# Side-chain replacements in a minibinder against a YokE-like PH domain-containing protein

The target is a YokE-like PH domain-containing protein from Bacillaceae.

Target sequence: MNRKITLQQDENVLSSLTGLFESFDGMQNVYFGDLFLTNKRIFVVSNKLINVKVSLWFEGEKVGNVGHSKLIVGEHRITVRWTYKGNLHHFMKTFQQLNVNA

Starting binder sequence: HIDINFILDGDTLTVEFINGKGQTLSLDFNVKNATDDDMDLIYRIALIMLVLTIRRDKGTEKGEPVTEADIKKYPKYVEEVKEKHEKARKEIQ

Predicted starting complex, target first:
Amino acid sequence: MNRKITLQQDENVLSSLTGLFESFDGMQNVYFGDLFLTNKRIFVVSNKLINVKVSLWFEGEKVGNVGHSKLIVGEHRITVRWTYKGNLHHFMKTFQQLNVNA
Amino acid sequence: HIDINFILDGDTLTVEFINGKGQTLSLDFNVKNATDDDMDLIYRIALIMLVLTIRRDKGTEKGEPVTEADIKKYPKYVEEVKEKHEKARKEIQ
């Protein structure tokens, strides 16, 4: 196992899901894996690729959502296309609550 | 017209969809030591990818999640995905 994801000391995972999602930052990419929501970022761990991690930190970025399946962090957009494990509604509601407290 | 390819090269299974506009949707899976549950999951993922590919081909993509009802709209393509998945599953075993 070569997955090494370290949370910061004041960082906690608030919600997670496993699913198929699109991440778009000028290229359309489809991923299957784990999507983690923390108090500081969203990060993605691909389940079927080498240990590729993408972190989308909230600090200094415009953060929002479109509908019940699309998250926006700065110029990045993540659209959840299918949920295998976890609860998309809970994930999105938790994300929205972070935005309200900003 | 959707081209559906399951390509096994060593321990890597590539599931690939190409629409009539030449747009490609593809995922690679490491199938070394893949279990029956792993292969069932790949099949389910392939069905989702099929719907996404068809939406792009028809220009009906609205960013909605894919549902079982969406999959049921395309029984001939679903049968092709199933056949190609079963062929790949047998080659892995």

Every structure and binding effect described here is computed rather than measured.

## Ile45→Tyr

The Ile45→Tyr mutant is set against the template, meaning the best design so far (here the starting binder), and its predicted binding is inferior. Ile45, in the binder's first helix, rests against target Phe32. With tyrosine there, the binder cannot be placed reliably on the target, perhaps because the ring is too bulky for the space. Ile45 stays.

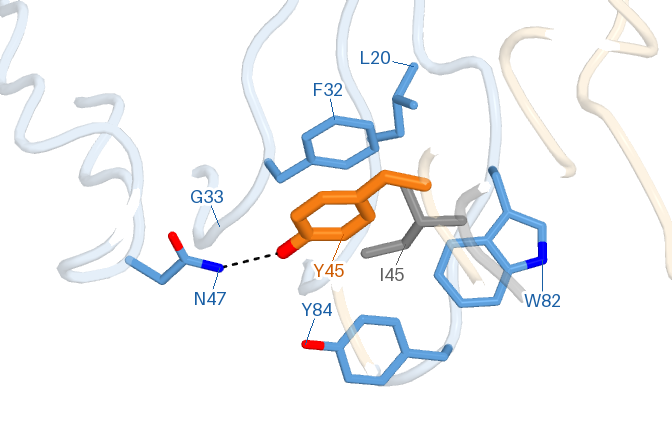
Ile45→Tyr, with the old side chain gray, the new one orange, and target residues including Leu20, Phe32, Trp82 and Tyr84 blue. Each close-up shows one of several predicted models, with close polar atoms joined by dashes; the text follows the consensus of the predictions, so the two can differ.

## Asp28→Asn/Leu41→Met

With Asp28→Asn/Leu41→Met, the binder is predicted to bind much like the template. Position 28, on the binder's third strand, grazes target Leu49 as either residue. In the first helix, Leu41 touches target Phe32, Trp82 and Tyr84, and methionine keeps Phe32 and Tyr84. A flexible hydrophobic side chain appears acceptable beside these rings, but neither replacement is kept.

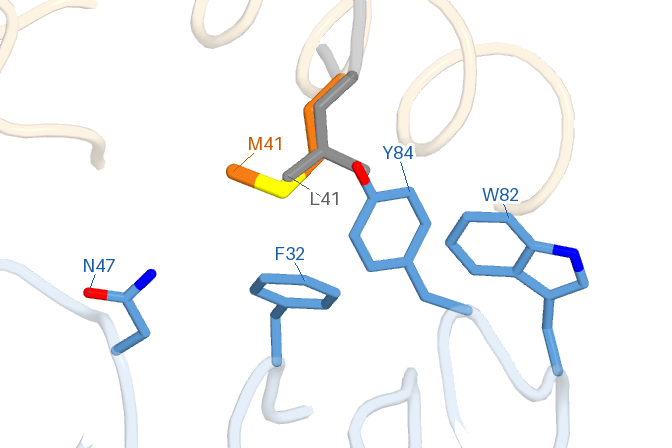
Leu41→Met beside target Phe32, Asn47, Trp82 and Tyr84.

## Arg56→Ser

Arg56→Ser seems neutral for modelled binding. Arg56 reaches from the binder's first helix to form a salt bridge with target Glu22, whereas serine finds no lasting partner. Elsewhere, binder Asp38 gains a contact with target Leu49. Either the bridge is worth little or the new contact offsets its loss. The template is unchanged.

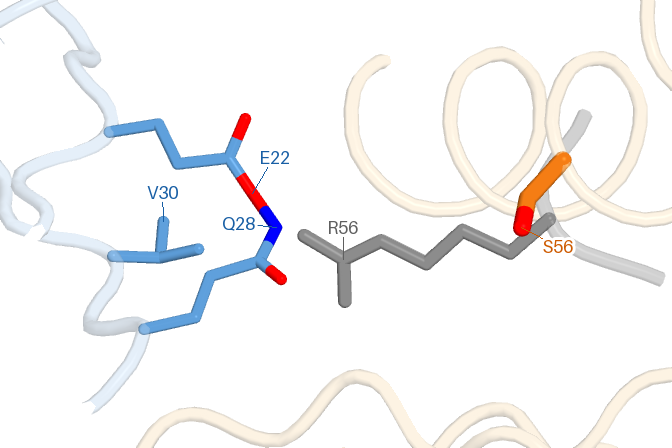
Arg56→Ser near target Glu22, Gln28 and Val30.

## Leu52→Val

The Leu52→Val mutant should bind about as well as the template. Both side chains lean from the first helix onto target Arg81, so the shorter one apparently suffices. Binder Asp38 and Ile45 pick up target Leu49 and Leu20 respectively, while binder Arg56 comes close to the like charge of target Arg81. These shifts may cancel, and Leu52 is retained.

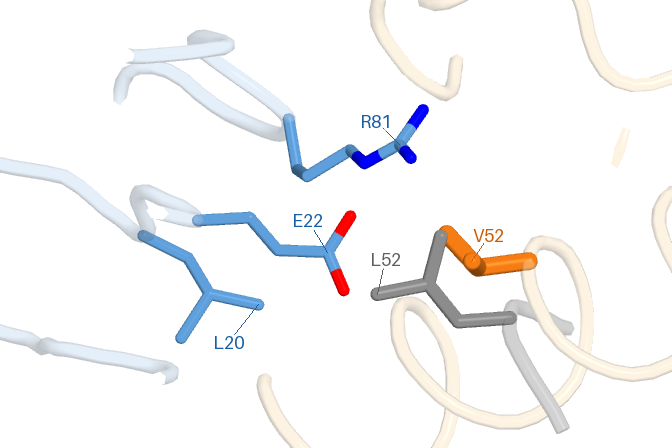
Leu52→Val with target Leu20, Glu22 and Arg81.

## Asp28→Tyr

After Asp28→Tyr, the binder is expected to roughly match the template in affinity. Aspartate only skims target Leu49, and the much larger tyrosine only skims Leu49 and Ile50. An aromatic ring generally pays off when it is buried, which seems not to happen at this edge of the interface. The replacement is set aside.

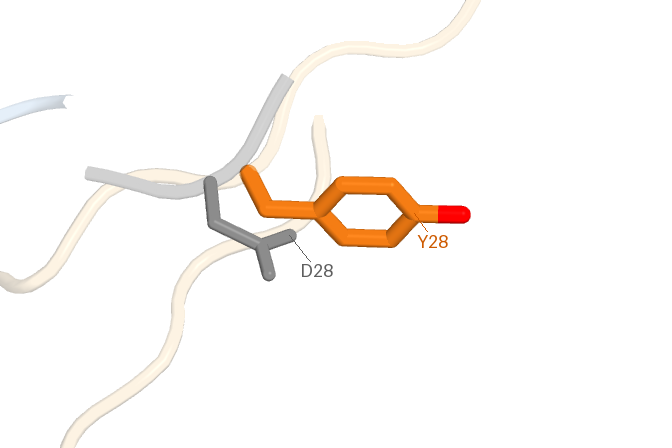
Asp28→Tyr, with no target residue close enough to be drawn.

## Leu41→Arg

Compared with the template, the Leu41→Arg mutant has inferior predicted binding. Leucine nestles against target Phe32, Trp82 and Tyr84, while the arginine mutant has no dependable bound arrangement. A likely reason is the cost of drawing a charged group out of water into a hydrophobic patch. Leu41 stays.

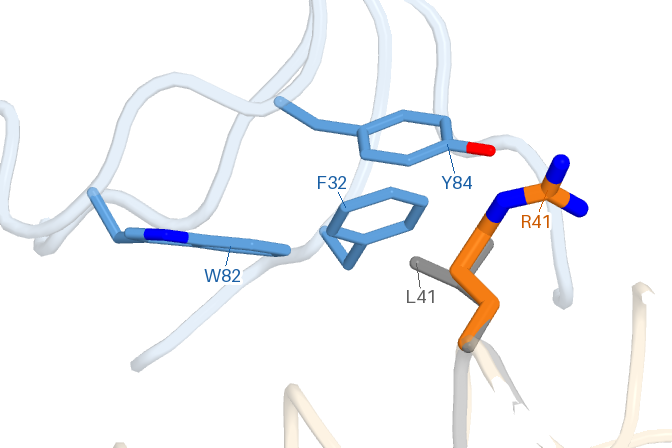
Leu41→Arg laid onto the template's pose, with target Phe32, Trp82 and Tyr84.

## Leu41→Gln

Leu41→Gln is predicted to make the binder hold the target more loosely. Leucine's contacts with the target's aromatic patch again give way to an uncertain placement. Glutamine is uncharged and close in size to the tolerated methionine, which suggests that polarity itself is the trouble. The template keeps leucine.

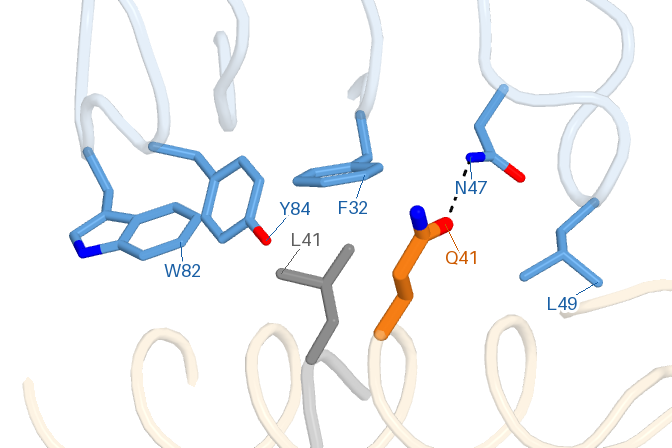
Leu41→Gln among target residues including Phe32, Trp82 and Tyr84.

## Ile48→Pro

Ile48→Pro seems to help modelled binding greatly. Both residues sit in the binder's first helix against target Leu20 and Trp82, and binder Leu41 and Arg44 actually lose their contacts with that tryptophan. The contacts therefore do not explain the gain. Proline lacks a backbone amide hydrogen and often bends a helix, so it may alter how this one meets the target. This mutant becomes the template.

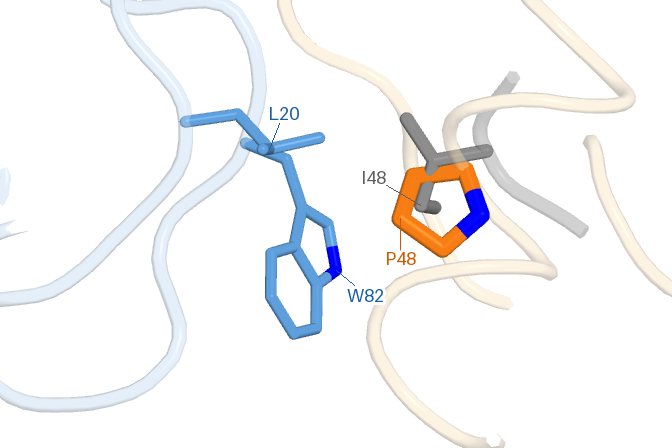
Ile48→Pro against target Leu20 and Trp82.

## Leu41→Phe/Val66→Leu

The Leu41→Phe/Val66→Leu mutant should bind far less avidly than the template. Phenylalanine touches target Phe32 and Tyr84, as leucine does. In a binder loop, Leu66 preserves valine's backbone-to-backbone hydrogen bond with target Arg81 and adds a contact with target Trp82. Nothing obvious is lost; crowding by either larger side chain is possible, but their effects cannot be separated. Both are dropped.

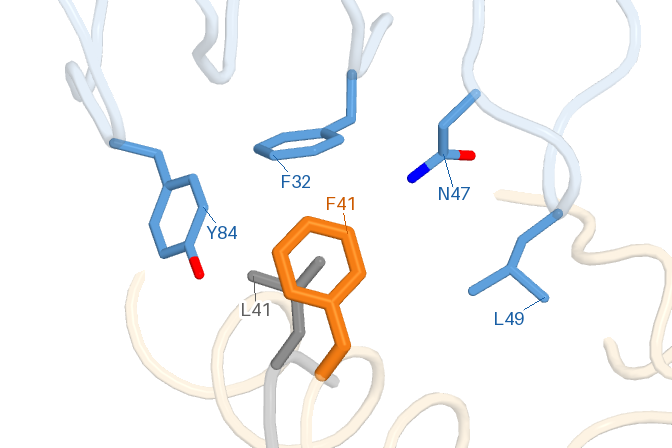
Leu41→Phe with target Phe32, Asn47, Leu49 and Tyr84.

## Met49→Glu

After Met49→Glu, the binder shows a large computed loss in affinity. Either residue in this first-helix position merely brushes target Leu20, so direct contacts offer little explanation. Glutamate may be poorly hydrated so near a hydrophobic surface, or methionine may support the binder's own fold. Met49 is retained.

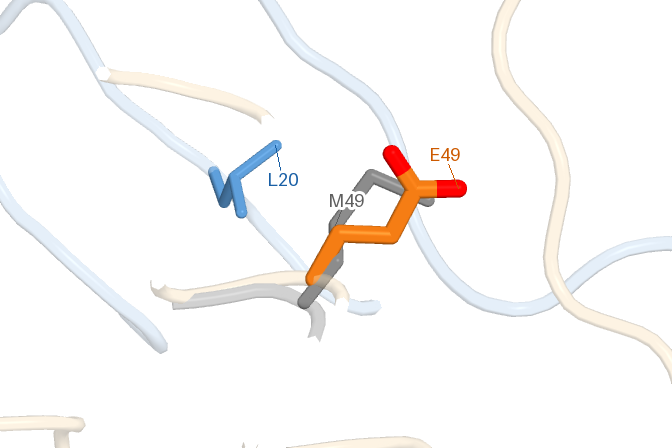
Met49→Glu near target Leu20.

## Pro48→Trp/Arg55→Asp

Set against the template, the Pro48→Trp/Arg55→Asp mutant is far inferior in predicted binding. In the template, Pro48 fits against target Leu20 and Trp82, and binder Arg55 lies near the like-charged target Arg81. The mutant cannot be positioned with confidence. Aspartate should in principle relieve the repulsion, which makes tryptophan's bulk a suspect, but neither replacement is tested alone. Neither is kept.

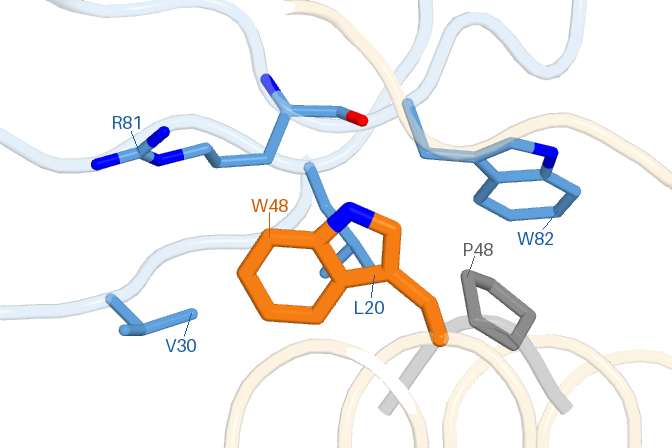
Pro48→Trp with target Leu20, Val30, Arg81 and Trp82.

## Asp28→Pro/Glu64→Asp

With Asp28→Pro/Glu64→Asp, the binder is predicted to bind more tightly. Asp28 lies against target Leu49 in the current template, and proline gives up that contact. Binder loop position 64 touches target Arg81 lightly both before and after, while binder Ile45 gains target Leu20. A small reseating of the helix could underlie the improvement, though the credit belongs to the pair. Both enter the template.

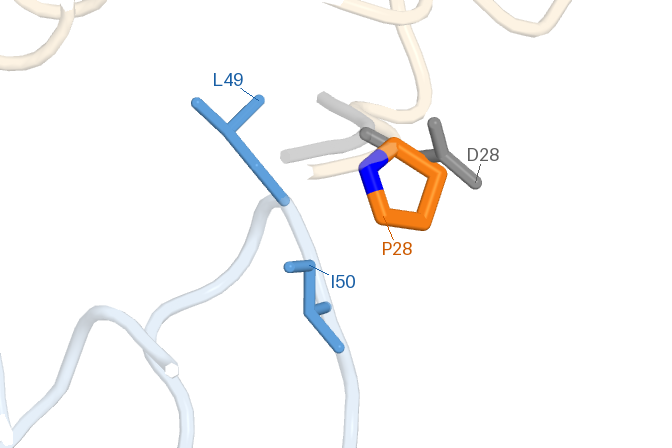
Asp28→Pro near target Leu49 and Ile50.

## Pro28→Trp/Leu52→Ala

Pro28→Trp/Leu52→Ala seems to hurt modelled binding badly. Where proline has no steady partner, tryptophan makes glancing contacts with target Leu49, Ile50 and Asn51. Nearby, binder Leu27 gains target Val30 and Ile50, and binder Phe29 also reaches Ile50. In the helix, however, Ala52 trades leucine's firm contact with target Arg81 for faint ones with Glu22 and Arg81, and binder Ile45 loses target Leu20. The strand's gains may not repay the helix's losses. The pair is discarded.

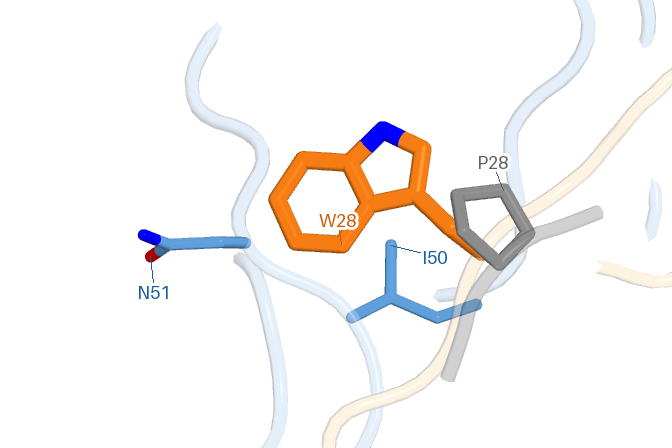
Pro28→Trp beside target Ile50 and Asn51.

## Leu27→Phe

The Leu27→Phe mutant should bind less avidly than the template. From the binder's third strand, leucine lightly touches target Leu20, Val30 and Tyr31, whereas phenylalanine presses against target Tyr31 and Phe32. Closer contact need not mean better fit: the ring may intrude on a surface that the binder's helix also uses. Leu27 stays.

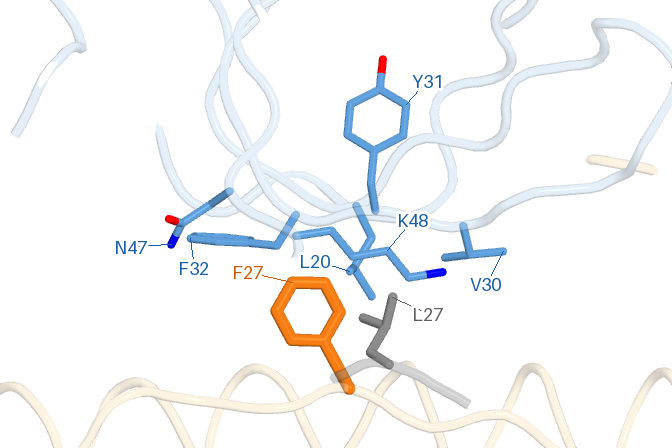
Leu27→Phe among target residues including Leu20, Val30, Tyr31 and Phe32.

## Val66→Ala

After Val66→Ala, the binder is expected to lose affinity. In this template, Val66 makes a backbone hydrogen bond with target Arg81 and also rests on target Trp82. Alanine keeps the bond but no longer reaches the ring, so the lost hydrophobic contact is the probable cause. Valine is retained.

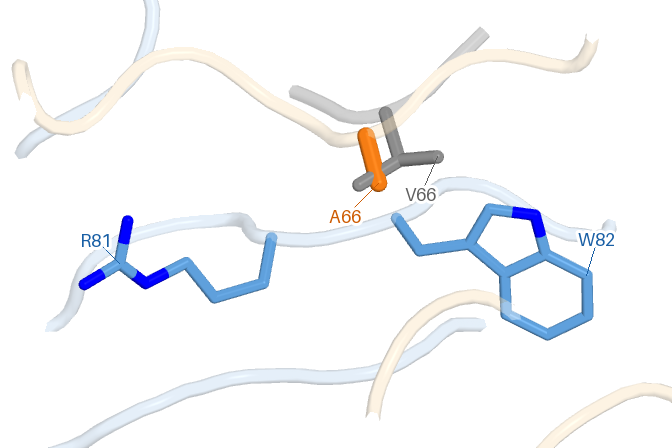
Val66→Ala with target Arg81 and Trp82.

## Glu61→Asp

Weighed against the template, the Glu61→Asp mutant has superior predicted binding. Both acids form a salt bridge from the binder's loop to target Arg81, so the pairing alone does not account for the difference. Aspartate is one methylene shorter and may give up less freedom when the bridge forms. The replacement is carried forward.

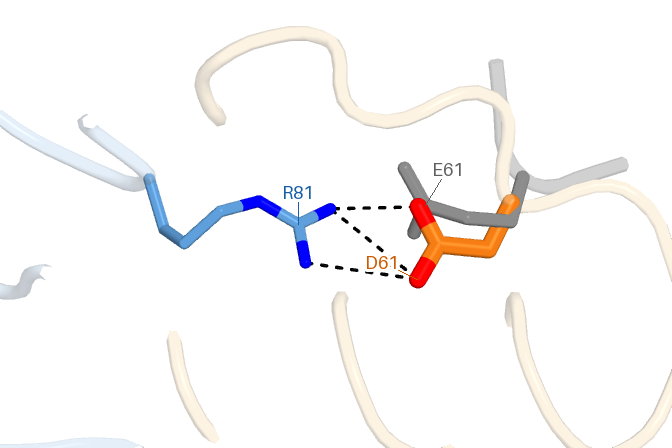
Glu61→Asp beside target Arg81.

## Ile45→Asn

With Ile45→Asn, the binder is predicted to bind far more loosely. Isoleucine contacts target Leu20, Phe32 and Trp82. Asparagine keeps only Phe32 of these, and instead touches and hydrogen-bonds to target Tyr84. Binder Arg44 adds a backbone hydrogen bond to that tyrosine, and binder Glu68 and Ile71 reach target Trp82. The new interactions apparently cannot replace a hydrophobic side chain in the middle of the patch, and Ile45 stays.

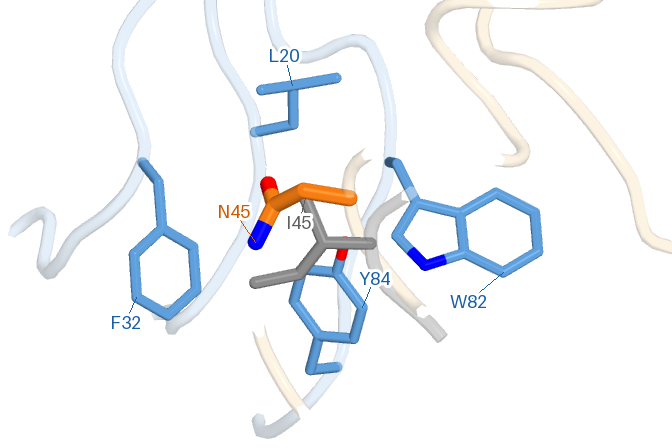
Ile45→Asn with target Leu20, Phe32, Trp82 and Tyr84.

## The resulting design and what the target wants

The best design carries Asp28→Pro/Ile48→Pro/Glu61→Asp/Glu64→Asp. It is predicted to bind far better than the starting binder, with a confidently modelled interface.

Final binder sequence: HIDINFILDGDTLTVEFINGKGQTLSLPFNVKNATDDDMDLIYRIALPMLVLTIRRDKGTDKGDPVTEADIKKYPKYVEEVKEKHEKARKEIQ

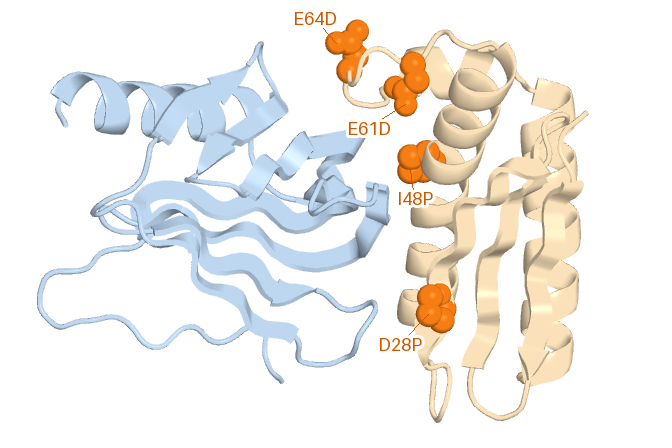
The whole final complex, with the target pale blue, the binder pale orange and the side chains that differ from the start as orange spheres.

The predictions favor a helix that lays modestly sized hydrophobic side chains over target Leu20, Phe32, Trp82 and Tyr84. On the binder, that means leucine or possibly methionine at 41, isoleucine at 45 and proline at 48, with methionine alongside at 49. Binder Leu25 extends the contact to target Val30.

Target Arg81 is the other focus. The favored binder meets it with leucine or valine at 52, a short acid at 61, and backbone hydrogen bonds involving Asp64 and Val66. Valine at 66 also covers target Trp82, and neighboring Pro65 rests on target Ser69 and Leu88. Binder Pro28 and Asp64 are supported only as a pair, while the salt bridge from binder Arg56 to target Glu22 appears dispensable, at least in the starting design.

The predictions disfavor polar or charged residues at binder position 41, asparagine or tyrosine at 45, glutamate at 49, alanine at 66 and phenylalanine at 27. No mutant that adds an aromatic ring improves computed binding, although several carry a second replacement. On this surface, compact hydrophobic fit appears to count for more than extra bulk or extra contacts.